Target, a bacterial DinB-like domain-containing protein: MKLISKPLKAEYAPYAAMYIDLLPDDGRILNHLQENLENSIEFIRSLPEEKLTVPHAEREWTIKEILVHIIDDERIYCYRALRFARNDATELPGFEQDEYVPYSGANGRNLQDIIEELIAVRKATITFFKSVDEEALLKTGIGSGNRMSVRAAAYHIAGHELHHINSIKENYL

Starting minibinder, 67 residues: SELVEEFRSQMRAMVRLLLHDPRADRYMQQFHENYIADNPDLSEEELEELREILEDAIELRRELMKR

Predicted complex (target, then binder):
Amino acid sequence: MKLISKPLKAEYAPYAAMYIDLLPDDGRILNHLQENLENSIEFIRSLPEEKLTVPHAEREWTIKEILVHIIDDERIYCYRALRFARNDATELPGFEQDEYVPYSGANGRNLQDIIEELIAVRKATITFFKSVDEEALLKTGIGSGNRMSVRAAAYHIAGHELHHINSIKENYL
Amino acid sequence: SELVEEFRSQMRAMVRLLLHDPRADRYMQQFHENYIADNPDLSEEELEELREILEDAIELRRELMKR
Repeated sequence: MKLISKPLKAEYAPYAAMYIDLLPDDGRILNHLQENLENSIEFIRSLPEEKLTVPHAEREWTIKEILVHIIDDERIYCYRALRFARNDATELPGFEQDEYVPYSGANGRNLQDIIEELIAVRKATITFFKSVDEEALLKTGIGSGNRMSVRAAAYHIAGHELHHINSIKENYL
Repeated sequence: SELVEEFRSQMRAMVRLLLHDPRADRYMQQFHENYIADNPDLSEEELEELREILEDAIELRRELMKR
């Protein structure tokens, strides 16, 4: 797939390094988005059903809540990337992920339906970033008070998924 | 200083992003270490301010999780 160089540190707010640093500096972010999704689905499908709605500890999210949060974050960051790529300088509001999750209904959802949504959103993400030319990939904007370039959003989306899948592997099993 | 205020802003963002993450303290501590490494000209006073901001952020997250 099309190569998109890893963003320079100046292109994103420092907090985002915890996500972006999880990706290699090989320009293959679109391939990583696809391969990471395939690996995540294989891993999630291997989990016992009874574990999917049990939080690691009191007031921590369940695995289904984490998965729906990954989907929500991807939609929001792809939306931000879209606006920045269209040269829209409007500062975009944040979203309160801890306020979204209680209203997601994630724990009552069928796992297959959640996986189908993740696949659909990822396909939209990949086809969007394939369409963005080199000049637009470098455009920056502000979301929740934080600077981010269009290409940094692609890496942020991928790293955010890896971050949460690693949490499930490390702390929920 | 600008560096201290940037660190404060980013730490507040991480408290919100990691609120329900069991690894939150580890990630906030790693961010602190990396920020110092990326900004080698920080004064001793600024280094102490960063430490205090980190401790306050860990405490804040802990308090928010009780609610």

The binder's first helix lay against target Pro14, Tyr15 and Met18, a largely hydrophobic patch. The following loop, binder residues 19 to 23, met a more polar surface that included target Arg59, Trp61, Asp98 and His163. The second helix formed salt bridges with target Lys9 and Glu170, and the end of the third reached target Arg59.

All structures here were modeled, and every effect on binding is a prediction rather than a measurement. Each variant was made from, and compared with, the best design so far, called the parent.

## Variant 1

The predicted change in binding for His20 to Ile with Asp38 to Tyr was a large decrease. His20 had hydrogen-bonded to the backbone of target Arg59 and rested against target Trp61, while Asp38 had paired with target Lys9. Isoleucine's side chain cannot hydrogen-bond and tyrosine lacks a charge, so either loss may explain why the variant could not be placed reliably.

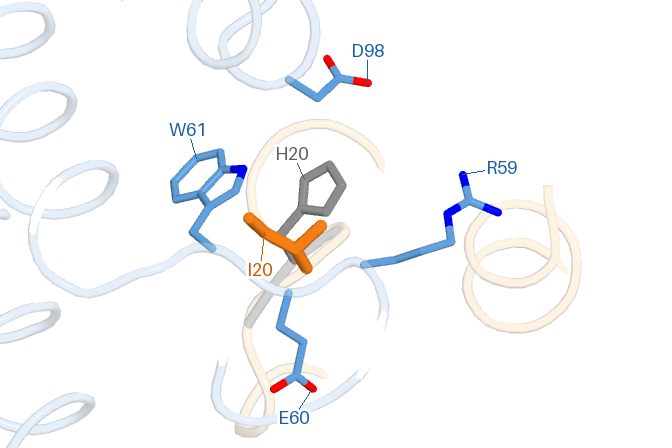
His20 to Ile overlaid on the parent's pose, with the old side chain gray, the new one orange, and target Arg59, Glu60, Trp61 and Asp98 blue. In every panel, a dashed line is a polar contact in that particular model; the description keeps to bonds found in a majority of the models.

## Variant 2

With Leu17 to Gln and Phe31 to Tyr, affinity was estimated to be far lower than the parent's. Leu17 had packed against target Tyr15 and Met18, and Phe31 against target Pro14. Both substitutions added polar groups to hydrophobic contacts, possibly at a cost in desolvation, but no dependable complex emerged to show this.

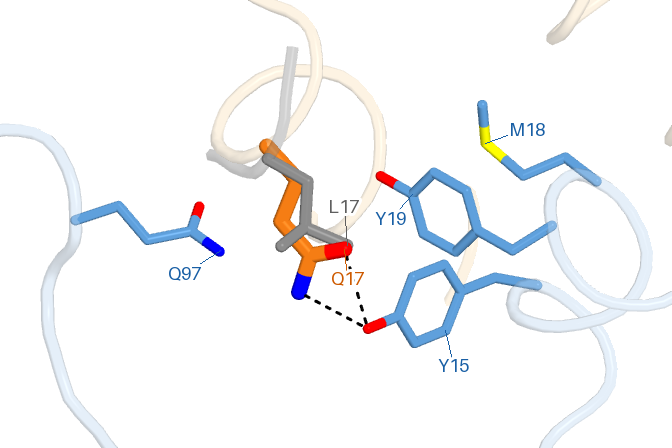
Leu17 to Gln beside target Tyr15, Met18, Tyr19 and Gln97.

## Variant 3

Leu18 to Tyr, Leu19 to Ala and Arg67 to Tyr were together predicted to be strongly unfavorable. The leucines had touched target Met18 and Asp98, respectively, and Arg67's backbone had bonded to target Arg59. Enlarging one leucine and trimming the other may have spoiled the fit, though the new arrangement was uncertain.

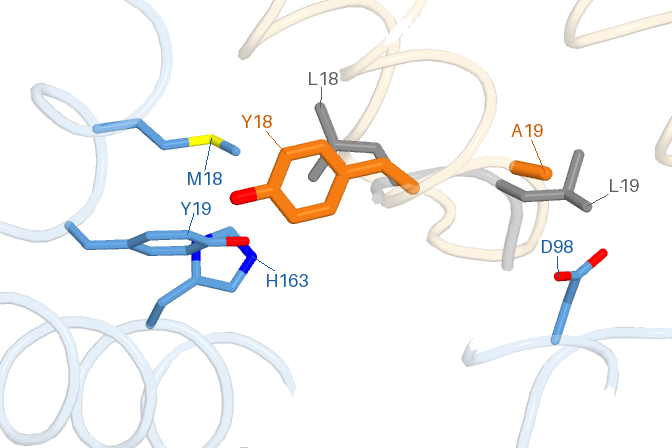
Leu18 to Tyr and Leu19 to Ala overlaid on the parent's pose, near target Met18 and Asp98.

## Variant 4

After Asn39 to His and Leu64 to Trp, predicted affinity improved, and this variant became the parent. Leu64 had only grazed target Arg59, and neither new residue kept a steady contact with the target. The contacts did not explain the gain.

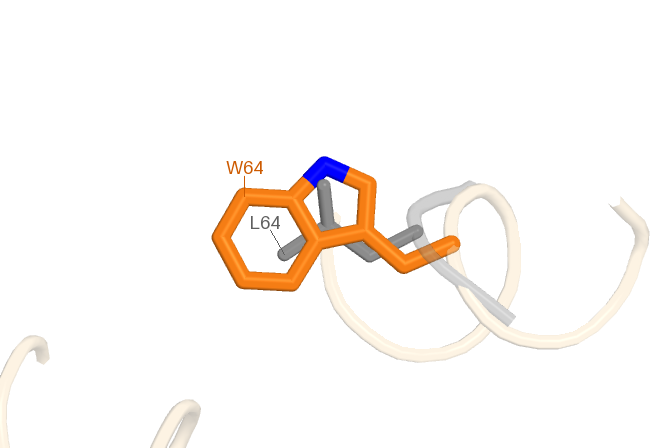
Leu64 to Trp, with no target residue near enough to draw.

## Variant 5

The modeled outcome of Arg16 to Tyr with His20 to Glu was a large loss of binding, with no trustworthy pose. Tyrosine could not keep Arg16's salt bridge to target Glu96. Glutamate brought a negative charge to a position that had touched target Asp98, so repulsion may have contributed.

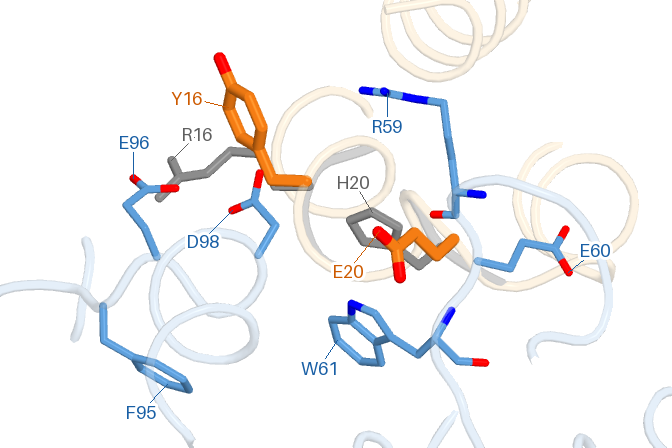
His20 to Glu and Arg16 to Tyr overlaid on the parent's pose, near target Trp61, Glu96 and Asp98.

## Variant 6

For Gln10 to Arg with Arg23 to Met, computed binding decreased sharply. Gln10 had hydrogen-bonded to target Asn146 and the backbone of target Tyr15, and Arg23 to both the side chain and backbone of target His163. Disturbing two separate polar anchors plausibly explained why the binder's position became uncertain.

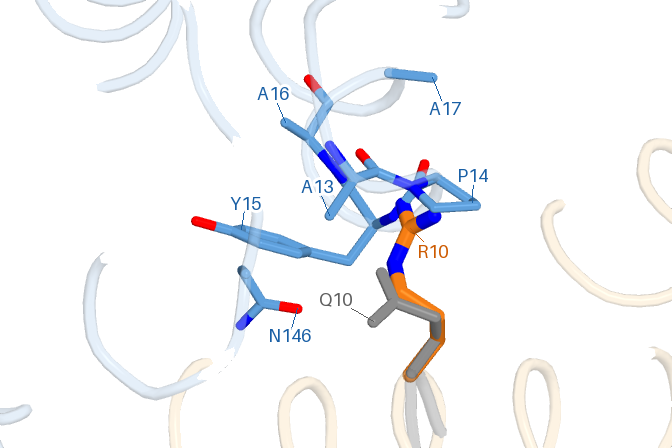
Gln10 to Arg overlaid on the parent's pose, near target Pro14, Tyr15 and Asn146.

## Variant 7

The affinity of the Arg16 to His, Leu17 to Trp variant was estimated to be close to that of the parent, which was retained. Trp17 kept leucine's contacts, hydrogen-bonded to target Tyr15, and reached further to target residues including Tyr19, Tyr77, Phe95 and His156. His16 traded the salt bridge with target Glu96 for hydrogen bonds to target Phe95 and Gln97. The effects may have canceled, or the extra packing may have been worth little.

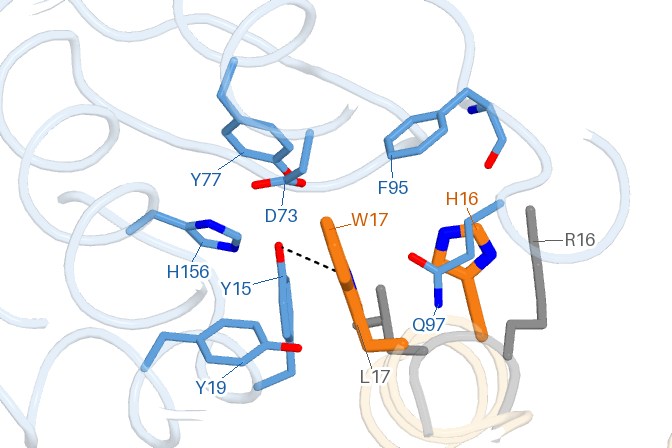
Leu17 to Trp and Arg16 to His among target Tyr15, Tyr19, Tyr77, Phe95 and His156.

## Variant 8

His20 to Tyr with Pro22 to His was predicted to be unfavorable. Tyr20 still hydrogen-bonded to target Arg59 but lost target Trp61 and Asp98. Pro22 had nestled against target His56, Glu60 and Asn171, whereas His22 only brushed the surface. Binder Leu19 and Met65 also lost packing, suggesting that the loop sat differently without its compact histidine and rigid proline.

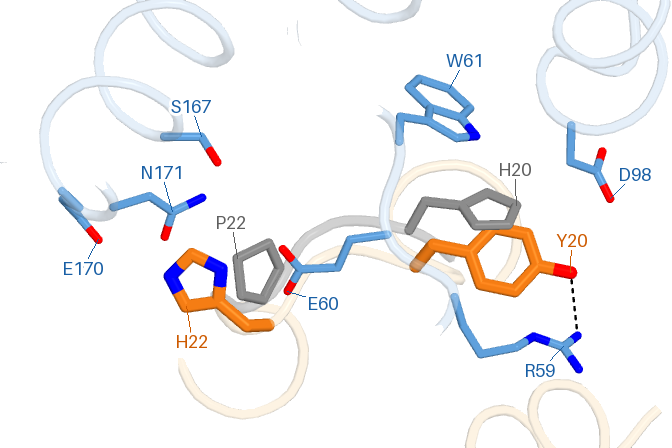
His20 to Tyr and Pro22 to His near target Arg59, Glu60, Trp61 and Asn171.

## Variant 9

With Gln10 to Tyr, Leu18 to Met and Met65 to Asp, predicted affinity worsened greatly, and no reliable complex was found. Tyrosine may have been too bulky for Gln10's place beside target Tyr15. The other substitutions altered side chains that had packed against target Met18 and Arg59, so the cause could not be isolated.

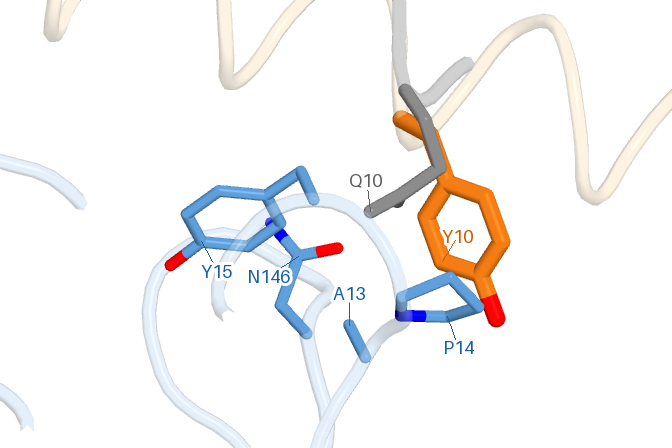
Gln10 to Tyr beside target Ala13, Pro14, Tyr15 and Asn146.

## Variant 10

The modeled outcome of Leu17 to Ile, Asp25 to Glu and Trp64 to Leu was essentially no change in binding, and the parent stayed. Ile17 kept target Tyr15 and Gln97 but lost target Met18. Position 25 still had no lasting contact, while Leu64's backbone bonded to target Arg59. This reversal suggested that Trp64 was not essential.

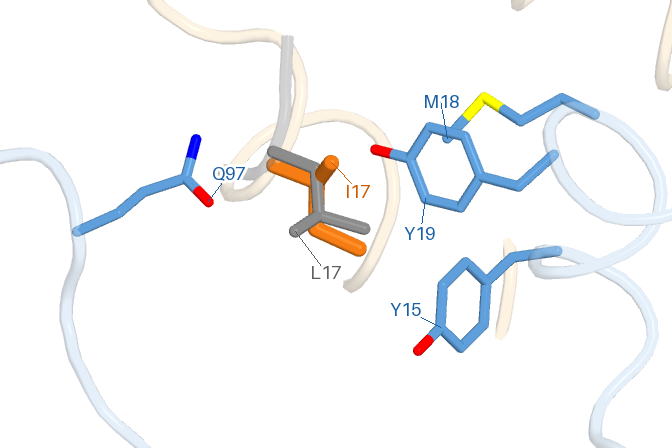
Leu17 to Ile beside target Tyr15, Met18, Tyr19 and Gln97.

## Variant 11

The predicted change in binding for Asp21 to His, Pro22 to Asn and Phe31 to Tyr was a steep decrease. Asp21 had hydrogen-bonded to target His163, and Pro22 had probably stiffened the loop around that bond. Phe31 to Tyr, beside target Pro14, again accompanied a loss, but the uncertain pose left its role unresolved.

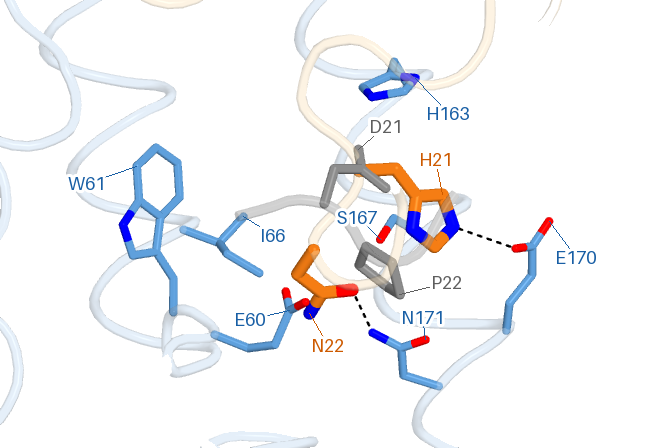
Pro22 to Asn and Asp21 to His near target Glu60, His163 and Asn171.

## Variant 12

The variant carrying Leu19 to Phe, Pro22 to Leu and Asp38 to Phe had an estimated affinity far below the parent's, and no credible placement. Larger side chains may have crowded the loop against target Asp98 and Glu60, while phenylalanine could not replace the salt bridge to target Lys9.

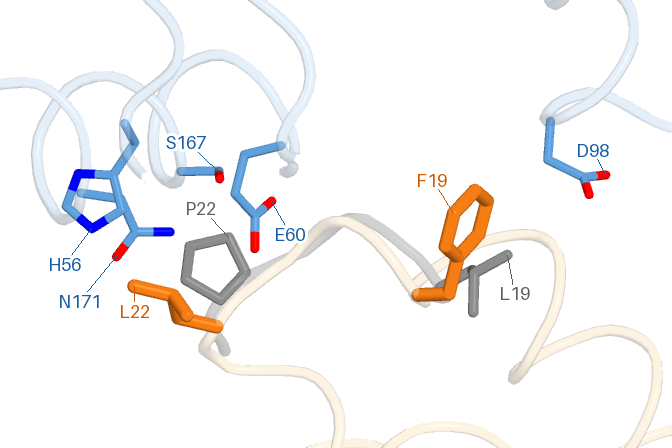
Pro22 to Leu and Leu19 to Phe near target His56, Glu60, Asp98 and Asn171.

## Variant 13

Asp21 to Tyr with Phe31 to Leu was computed to be highly unfavorable. A bulky ring replaced the small carboxylate that had bonded to target His163, and leucine replaced the flat ring against target Pro14. Either could have mattered, and the modeled complex was too doubtful to tell.

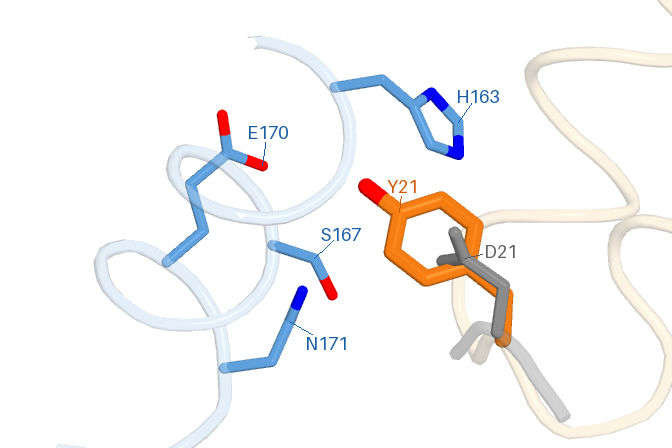
Asp21 to Tyr overlaid on the parent's pose, near target His163, Ser167, Glu170 and Asn171.

## Variant 14

After Gln10 to Ile, His20 to Leu and Arg23 to His, predicted affinity worsened severely. The original side chains had hydrogen-bonded to the target backbone at Tyr15, Arg59 and His163, respectively. Two nonpolar replacements and a shorter histidine probably could not preserve those bonds, and the binder found no convincing position.

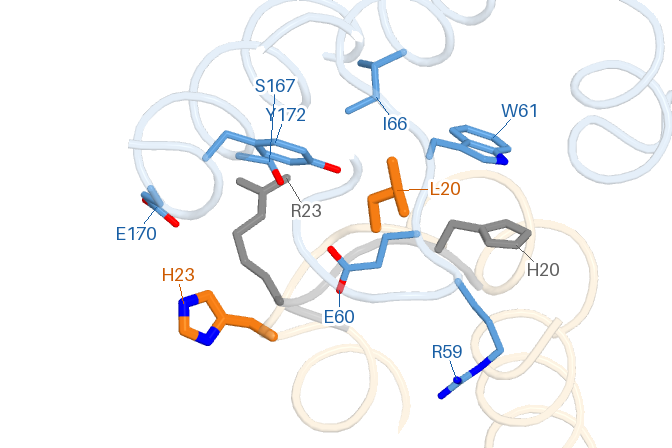
His20 to Leu and Arg23 to His near target Arg59, Trp61 and Ser167.

## Variant 15

The expected outcome of Gln10 to Ser, Leu17 to Ile and Tyr27 to Leu was little change in binding, so none was kept. Ser10 lost target Asn146 but preserved the bond to target Tyr15's backbone, which may be the more important one. Ile17 stayed against target Tyr15, now joined by binder Ala13. Leu27 kept target Met18 while giving up target His163.

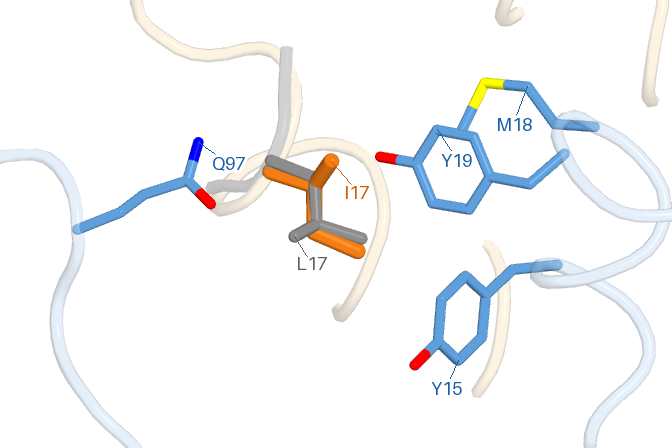
Leu17 to Ile near target Tyr15, Met18, Tyr19 and Gln97.

## Variant 16

For Gln10 to Phe, Tyr27 to Lys and Arg67 to Trp, the computed change in binding was a large decrease, without a dependable pose. Phenylalanine could not supply Gln10's hydrogen bonds, and lysine put a charge where Tyr27 had met target Met18. Both seemed likelier causes than position 67, whose contact had run through its backbone.

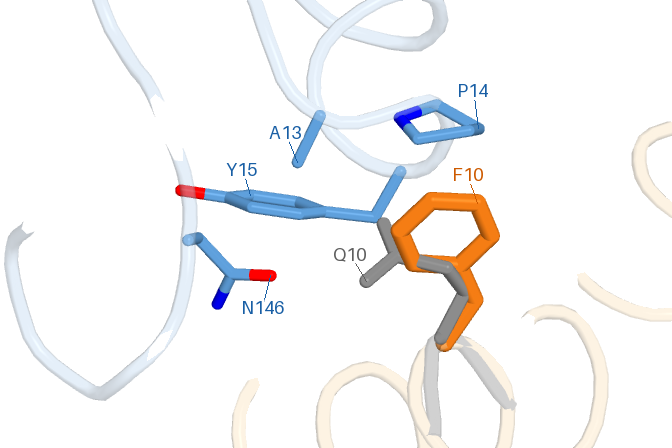
Gln10 to Phe overlaid on the parent's pose, near target Pro14, Tyr15 and Asn146.

## Variant 17

The affinity of the Ala13 to Met, Met65 to Lys variant was estimated to be higher than the parent's, and both substitutions were carried forward. Met13 reached target Tyr15, where alanine had made no steady contact. Lys65 kept the backbone bond to target Arg59 and added a salt bridge with target Glu60. Elsewhere, binder His20 gained a hydrogen bond to target Asp98, and binder Leu17 lost target Met18. The new packing, the charge pair or both may have helped.

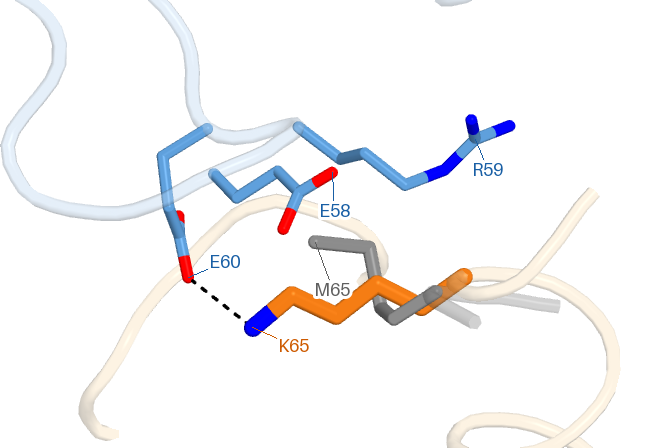
Met65 to Lys beside target Glu58, Arg59 and Glu60.

## Variant 18

Gln10 to Ser, Tyr27 to Ile and Lys65 to Arg were predicted to have no clear effect, and the parent stood. Serine again held target Tyr15's backbone, isoleucine kept target Met18, and arginine maintained the salt bridge with target Glu60. New packing by binder Met14, Leu17 and Tyr35 may have offset the contacts lost with target Asn146 and His163.

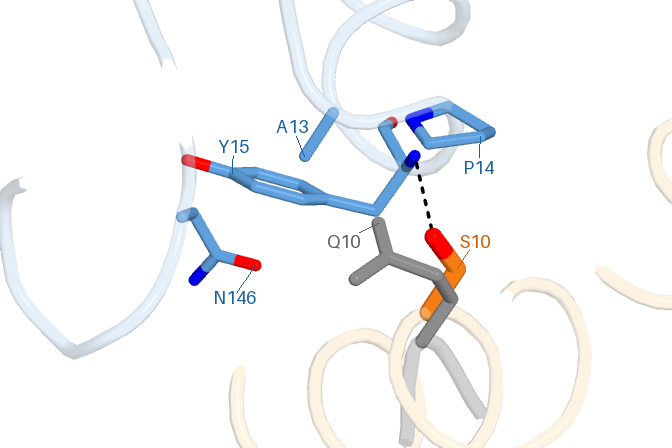
Gln10 to Ser beside target Ala13, Pro14, Tyr15 and Asn146.

## Variant 19

With Tyr27 to Leu, Lys66 to Ala and Arg67 to Gln, predicted affinity improved, and all three were kept. Leu27 retained target Met18 but lost target His163, and the backbone bond to target Arg59 moved from binder position 67 to 66. Binder Met14 gained packing against target Tyr15, and binder Tyr35 against target Pro14. Better seating on that patch was a possible reason, but no single substitution could be credited.

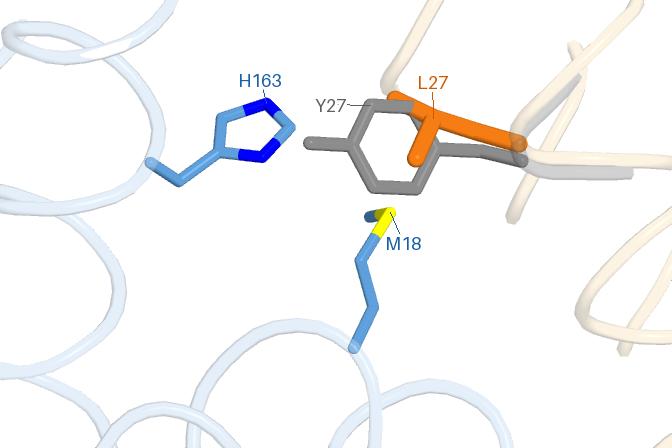
Tyr27 to Leu beside target Met18 and His163.

## What the predictions favored

Variant 19 was the best design overall, with predicted binding far better than the starting design's. It carried Ala13 to Met, Tyr27 to Leu, Asn39 to His, Leu64 to Trp, Met65 to Lys, Lys66 to Ala and Arg67 to Gln.

Final sequence: SELVEEFRSQMRMMVRLLLHDPRADRLMQQFHENYIADHPDLSEEELEELREILEDAIELRREWKAQ

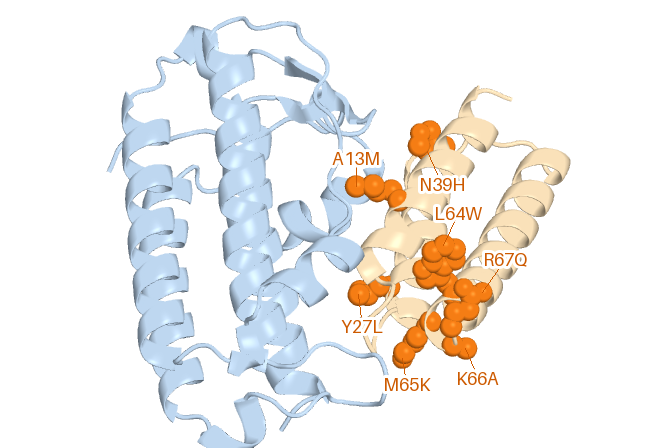
The final complex, with the target pale blue, the binder pale orange and the side chains that differ from the start as orange spheres.

Against target Pro14, Tyr15 and Met18, the predictions favored hydrophobic binder side chains: Met13, Met14, Leu17, Leu18, Leu27, Phe31 and Tyr35. Position 17 also tolerated isoleucine or tryptophan, and position 27 isoleucine. Position 10 suited glutamine or serine, both able to bond to target Tyr15's backbone.

On the polar surface, they favored the binder's original loop from Leu19 to Arg23, with its proline and the hydrogen bonds of His20, Asp21 and Arg23. A positive side chain at position 65 complemented target Glu60, and the best design retained binder Arg26 and Asp38 opposite target Glu170 and Lys9.

Because substitutions always came in groups, each positional preference remains an inference. Within that limit, the predictions argued against bulky or nonpolar residues at position 10, added polarity against the hydrophobic patch, replacing Phe31 or Asp38, and above all altering the loop, where every variant tried lost predicted affinity.